# Reshaping a nanobody against a MazG-like domain

One methionine stood out at this site, an oily side chain on a helix crowded with glutamates. It belonged to our target, the putative catalytic core domain-containing protein of the MazG NTP pyrophosphohydrolase family from a Prolixibacteraceae bacterium. The binder was a nanobody of 116 residues. The structures were all computed, so every effect on binding you will hear about is a prediction and was never measured.

Here is the target: METVAVEGKSLNQLSELCHSIAKEKGFWDEKRNIGEALMLVVTELAEAMEAHRKQDDANFKEELADTFIRLLDLCGGLGIDIEEEIHQKTLVNKKRPYKHGKIC

And here is the starting nanobody: QVQLVESGGGLVQPGGRLRLSCAASGFTDKIQLMQWYRQSPGTERELVAAIVILTGVTDYGDSVKGRFTISRDNAKTTVYLEMNSLKPEDTATYYCSAHTKQNQYWGRGTQVTVSS

Predicted complex (target, then binder):
Amino acid sequence: METVAVEGKSLNQLSELCHSIAKEKGFWDEKRNIGEALMLVVTELAEAMEAHRKQDDANFKEELADTFIRLLDLCGGLGIDIEEEIHQKTLVNKKRPYKHGKIC
Amino acid sequence: QVQLVESGGGLVQPGGRLRLSCAASGFTDKIQLMQWYRQSPGTERELVAAIVILTGVTDYGDSVKGRFTISRDNAKTTVYLEMNSLKPEDTATYYCSAHTKQNQYWGRGTQVTVSS
């Protein structure tokens, strides 16, 4: 039996995992304030920026992981199929002109 | 001991202004986000304003945007809510909240009453 976060887990499966842990900790016991959830993602990015400025590589990586965890929990809680959203956006991005700068 | 102490509430006429303060003390963990919520009897608690302590990035509830301003002091231990153009519907108990990585903390609240 094998449960490995890296092996075989899709992004949607990681989202479900992050969300299930957040539910176990009580973060979804009441209606989730989406603005608050998004601002907490901003706090993790702000800490990543500070870590980068201080050349604290370990903390920088930790804050990026925290950012993904918060986003994936939110996607899971809102029922967002984040893999499908990324897929559709990637198709659009592959068709973009080089550096977006061809249009004058 | 972790404390959030609100002050500055009171009675004010429509169109008036007030400034709320929330002083944080006793925190051993870094405060990431500070917020103002409000609640009237019989209603759900409503987010009024939020500020990311490190960067000063802010967000506001739709009903107060353009009238209220959240800010922080230089020491990053106190946040303020400047309330302008106050309306009767702004009447509520205003609560300060702070997030660390692991916990969320609440103050006792301060009453704001906007009445003729």

Numbering runs sequentially along each chain, with no antibody scheme. Each step mutated the running best, initially the starting design, and was compared with it.

## Step 1: I51N/L54D

We began in the binder's CDR2, where Ile51 grazed that methionine, target Met39, and Leu54 lay against target Ala46, Glu47 and Glu50. The I51N/L54D variant's predicted engagement with the target faded. No reliable bound structure emerged, but an aspartate beside glutamates would plausibly be repelled.

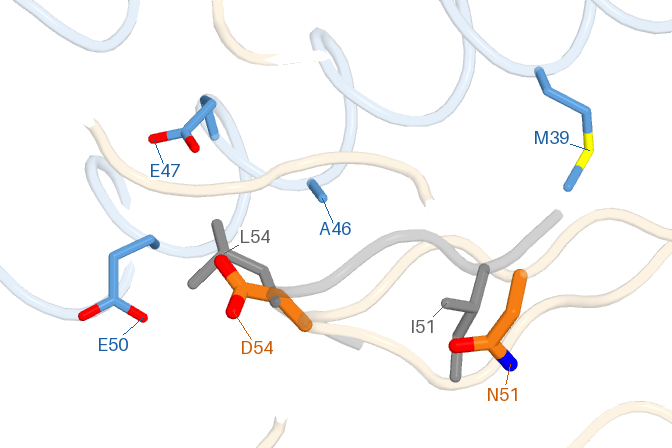
L54D and I51N near target Met39, Ala46, Glu47 and Glu50, with old side chains gray, new ones orange and target residues blue. Throughout, dashed lines are the polar contacts of just the one model drawn; the discussion ignores those that don't recur across predictions.

## Step 2: L33I/K101N

Binder Leu33, in CDR1, rested on target Met39 and Leu40, while Lys101, in CDR3, formed salt bridges with target Glu44, Glu47, Glu63 and Asp66. With L33I/K101N present, the binder's hold was predicted to loosen, and its position became uncertain. Asparagine cannot offset that much negative charge, though isoleucine's different branching may also have mattered.

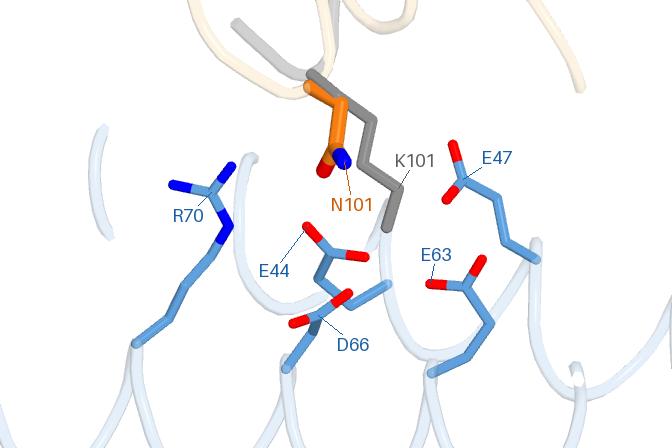
K101N with target Glu44, Glu47, Glu63, Asp66 and Arg70.

## Step 3: L33T/L54M

Next came both binder leucines, Leu33 over target Met39 and Leu40, and Leu54 along target Ala46, Glu47 and Glu50. Set against the running best, L33T/L54M was a weaker predicted binder, with no dependable pose. Threonine is shorter and more polar than leucine and methionine is more flexible, so either could have spoiled the fit.

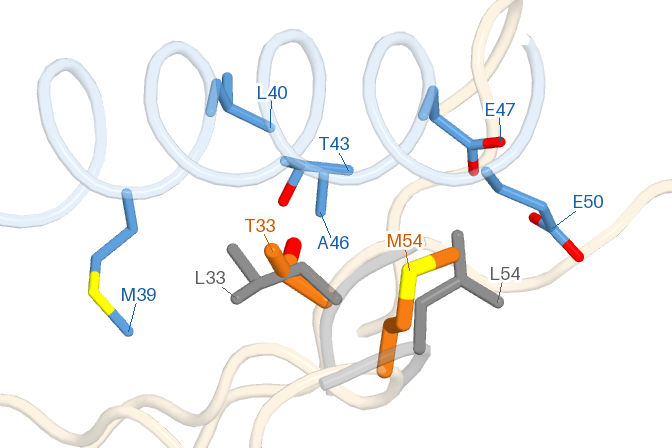
L33T and L54M with target Met39, Leu40, Thr43, Ala46, Glu47 and Glu50.

## Step 4: D59Y/Q104R

Binder Asp59, in CDR2, touched target Met39, and Gln104, in CDR3, hydrogen-bonded to target Glu36. Incorporating D59Y/Q104R boosted predicted affinity, giving us a new running best.

Tyr59 covered target Gly35 as well as Met39, Arg104 made a salt bridge with Glu36, and the binder's framework Leu47 also settled against Glu36. Glycine leaves room for a ring to lie close to a helix, and both mutations made the binder less negative. Either or both could have helped.

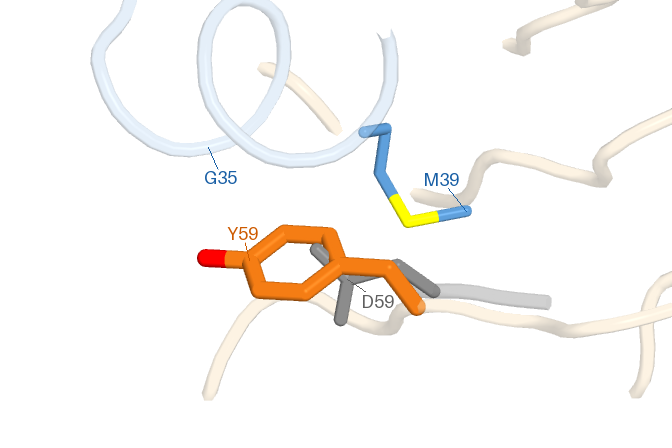
D59Y with target Gly35 and Met39.

## Step 5: L54F/T55A/Y59E

In CDR2, Leu54 now met target Ala46 and Glu50, Thr55 brushed Ala46, and Tyr59 covered Gly35 and Met39. Against the target, L54F/T55A/Y59E was predicted to perform far worse than the running best. It could not be placed reliably. One suspect was the glutamate, which replaced a ring with a negative charge facing an acidic partner.

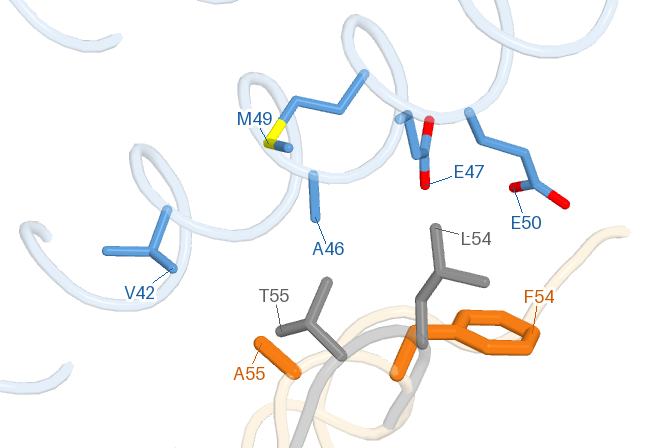
L54F and T55A with target Val42, Ala46, Glu47, Met49 and Glu50.

## Step 6: L54F/Y59N

Again we take binder Leu54, beside target Ala46 and Glu50, and Tyr59, over Gly35 and Met39. The L54F/Y59N variant's modelled engagement weakened.

Phe54 kept leucine's partners, but Asn59 reached only Met39. Binder Gln32 gained hydrogen bonds to target Glu44 and Arg70, and Leu33 swapped target Thr43 for Glu36, while binder Leu47 and Val52 lost target Glu36 and Val42, respectively. Removing the tyrosine may have let the binder shift.

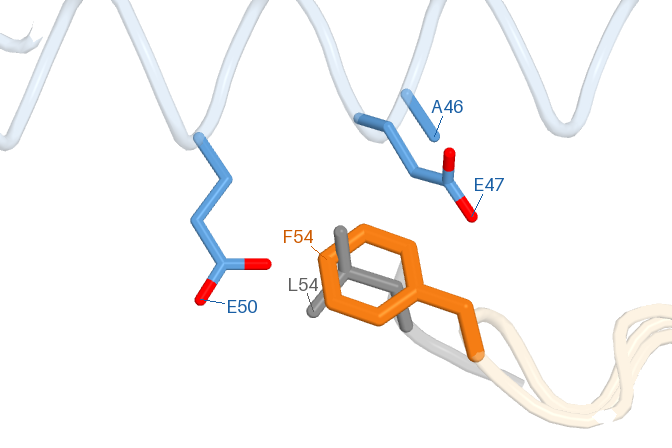
L54F with target Ala46, Glu47 and Glu50.

## Step 7: V52N/K101V

Binder Val52, in CDR2, sat against target Val42 and Thr43, and Lys101 paired with target Glu44, Glu63 and Asp66. With V52N/K101V in place, the predicted hold loosened sharply, leaving no trustworthy pose. The likely trouble was a double mismatch, an amide on a largely nonpolar patch and a hydrocarbon among carboxylates.

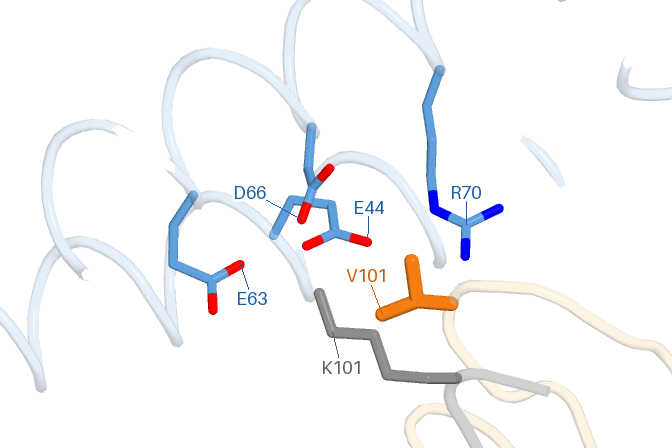
K101V with target Glu44, Glu63, Asp66 and Arg70.

## Step 8: I51R/Y59D

Binder Ile51 lay at the fringe of target Met39, and Tyr59 spanned Gly35 and Met39. Compared with the running best, I51R/Y59D was a weaker binder in the prediction.

Arg51 still only skimmed Met39, and the restored Asp59 lost Gly35. The neighbors rearranged much as in step 6, with binder Leu47 again leaving target Glu36. Since both variants lacked Tyr59, the ring probably helped seat the binder, although neither tested it alone.

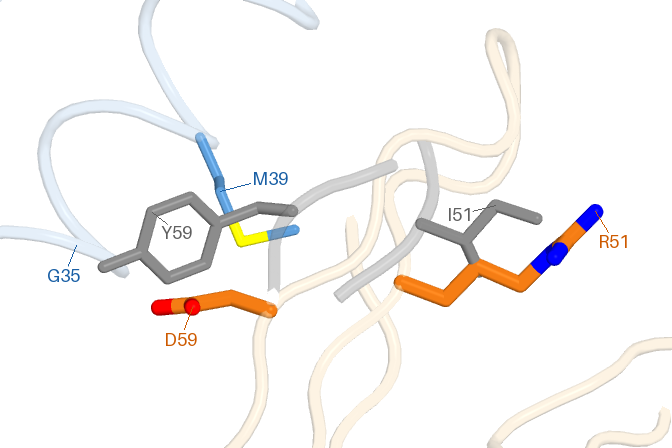
Y59D and I51R with target Gly35 and Met39.

## Step 9: L33V/L54G

Binder Leu33 contacted target Met39, Leu40 and Thr43, and Leu54 contacted Ala46 and Glu50. Incorporating L33V/L54G greatly reduced predicted affinity, and no convincing complex formed. Valine shortens one side chain and glycine removes the other, presumably leaving gaps along the helix.

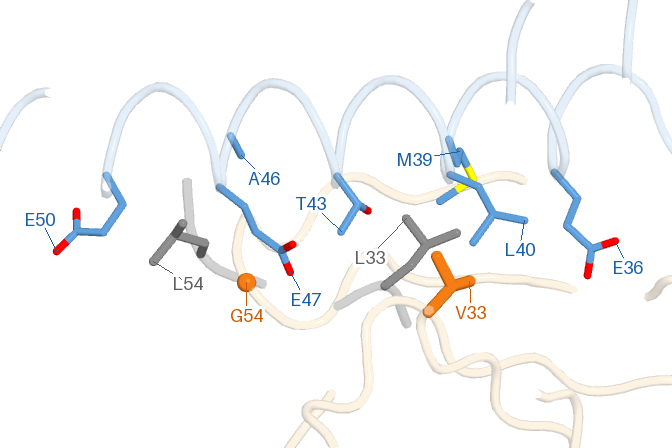
L33V and L54G with target Glu36, Met39, Leu40, Thr43, Ala46, Glu47 and Glu50.

## Step 10: L33F/L54T

These mutations replaced the same leucines, one over target Met39, Leu40 and Thr43, the other by Ala46 and Glu50. L33F/L54T fared far worse than the running best in the model, and its placement was unresolved. Phenylalanine is amply hydrophobic, so shape may matter at position 33, though threonine's short reach at 54 could also explain the loss.

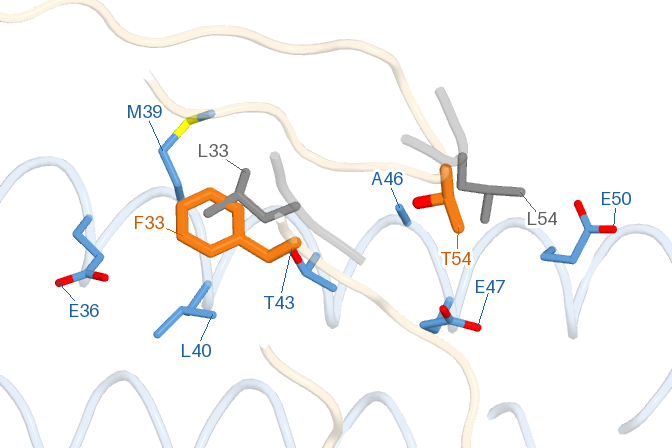
L33F and L54T with target Glu36, Met39, Leu40, Thr43, Ala46, Glu47 and Glu50.

## Step 11: D29S/K30S/R104H

In CDR1, Asp29 had no consistent partner and Lys30 formed a salt bridge with target Glu47; in CDR3, Arg104 formed one with target Glu36. The D29S/K30S/R104H variant's predicted engagement remained about steady, and the running best stayed.

Neither serine made lasting contact, and His104 only brushed Glu36. Those salt bridges may have been worth little, or removing the binder's aspartate may have offset their loss.

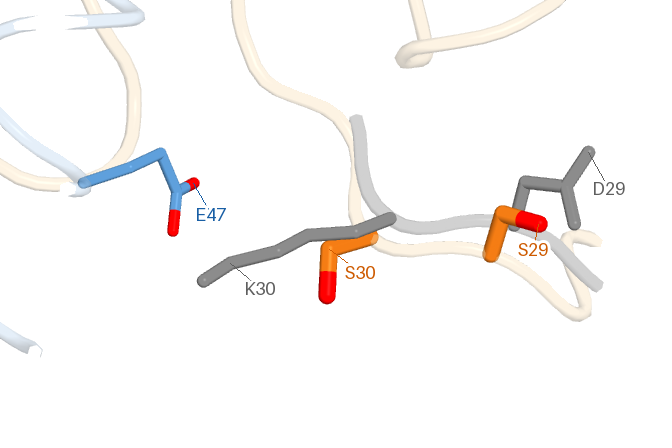
K30S and D29S with target Glu47.

## Step 12: L33A/Y59W/R104Y

Here binder Leu33 sat on target Met39, Leu40 and Thr43, Tyr59 on Gly35 and Met39, and Arg104 by Glu36. Given L33A/Y59W/R104Y, the hold was expected to loosen greatly. The model found no secure arrangement. Alanine probably left a hollow in the middle of the interface, but the two new rings could not be judged separately.

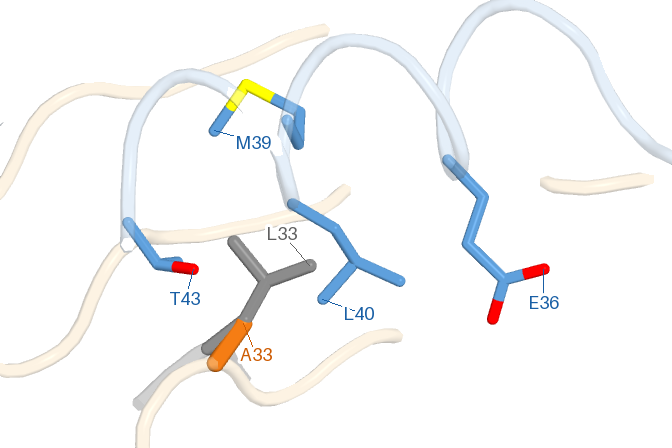
L33A with target Glu36, Met39, Leu40 and Thr43.

## Step 13: I51L/L54P

Binder Ile51 just reached target Met39, while Leu54 lay along Ala46 and Glu50. Beside the running best, I51L/L54P was a weaker predicted binder. Leu51 had no stable contact, and Pro54 kept Ala46 but lost Glu50. Proline's compact ring likely covered too little, and it may have constrained the loop.

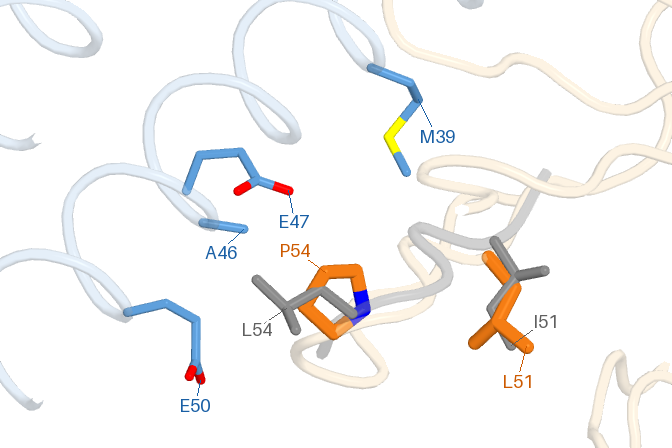
L54P and I51L with target Met39, Ala46, Glu47 and Glu50.

## Step 14: Q32R/T55S

Binder Gln32, in CDR1, leaned on target Thr43, and Thr55, in CDR2, grazed target Ala46. Incorporating Q32R/T55S raised predicted affinity, and this became the running best.

Arg32 kept Thr43, lay along target Glu47, and formed salt bridges with target Glu44, Glu47 and Glu63. Ser55 remained marginal, while binder Val57 gained target Met39. A long, positive side chain suits this acidic cluster, making arginine the likelier contributor, though it was not isolated.

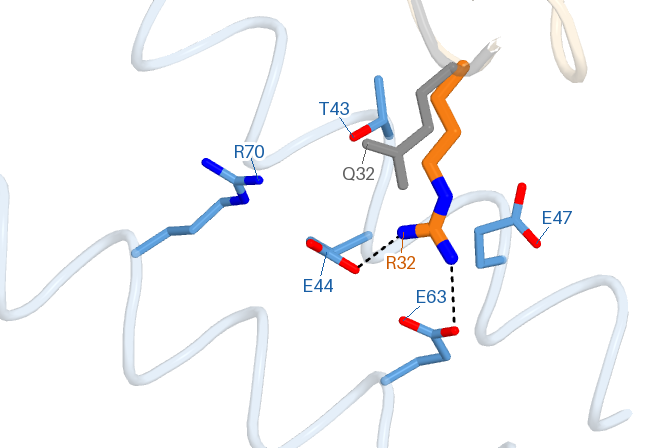
Q32R with target Thr43, Glu44, Glu47, Glu63 and Arg70.

## Step 15: H99F/Q102Y/N103D

In CDR3, His99 hydrogen-bonded to target Glu36 and touched Leu40, Gln102 skimmed target Phe27, and Asn103 had no regular partner. Against the target, H99F/Q102Y/N103D was predicted to outperform the running best, and it took over.

Phe99 gave up the hydrogen bond and rested against Glu36 and Leu40, Tyr102 settled onto Phe27, and Asp103 stayed free. Binder Lys101 added a backbone hydrogen bond to target Arg70. The rings plausibly buried more nonpolar surface, but the credit belongs to the whole set.

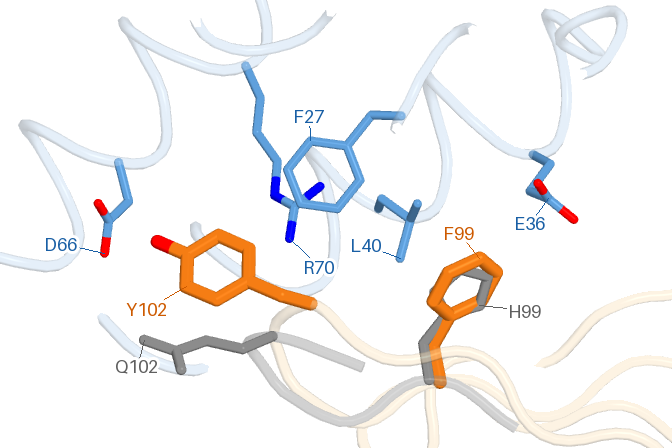
H99F and Q102Y with target Phe27, Glu36, Leu40, Asp66 and Arg70.

## Step 16: R32S/I51T

Binder Arg32 now lay along target Thr43 and Glu47 and paired with Glu44 and Glu63, while Ile51 brushed Met39. The R32S/I51T variant's computed engagement faded.

Ser32 retained only Thr43, Thr51 stayed peripheral, and binder Lys30 no longer lay against target Glu47. Losing arginine's reach and charge seemed the likeliest cause, echoing step 14.

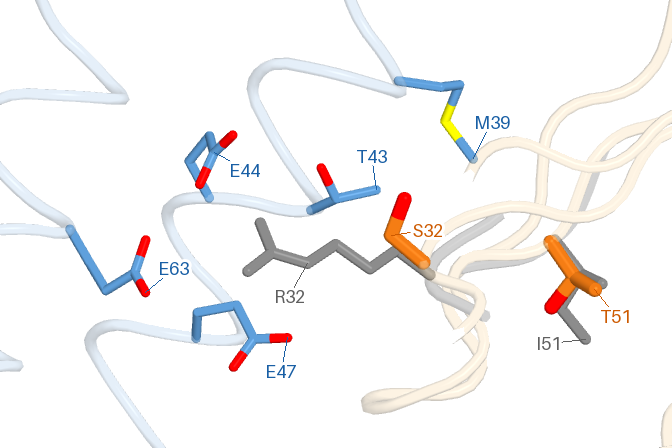
R32S and I51T with target Met39, Thr43, Glu44, Glu47 and Glu63.

## The final design

The overall best came from step 15 and carried Q32R/T55S/D59Y/H99F/Q102Y/N103D/Q104R. It was predicted to bind far better than the start, with a confidently modelled interface.

Here is its sequence: QVQLVESGGGLVQPGGRLRLSCAASGFTDKIRLMQWYRQSPGTERELVAAIVILSGVTYYGDSVKGRFTISRDNAKTTVYLEMNSLKPEDTATYYCSAFTKYDRYWGRGTQVTVSS

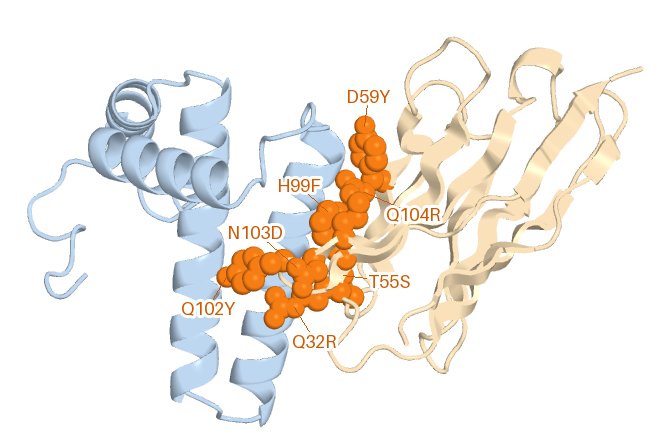
The whole final complex, with the target pale blue, the binder pale orange and side chains that differ from the start as orange spheres.

## What this target wants

The predictions favored nonpolar cover along the target helix running from Gly35 to Glu50, supplied by binder Leu33, Val52, Leu54 and Val57. They favored rings around that core: Tyr59 over target Gly35 and Met39, Phe99 by Leu40, and Tyr102 against Phe27. They also favored long, positive side chains at binder positions 32 and 101, facing target Glu44, Glu63 and Asp66. Binder Gln35 and Tyr37 supplied hydrogen bonds to target Glu36 in both the starting and final designs, but were never varied. The charges at binder positions 30 and 104 looked more negotiable.

What should you avoid? The predictions disfavored every variant that replaced binder Leu33, Val52, Leu54 or Lys101, stripped the charge from Arg32, or put an acid at 54 or 59. Variants at Ile51 all lost too, despite its slight contact. Because mutations always came in groups, these are patterns across designs, and no single residue's share was established.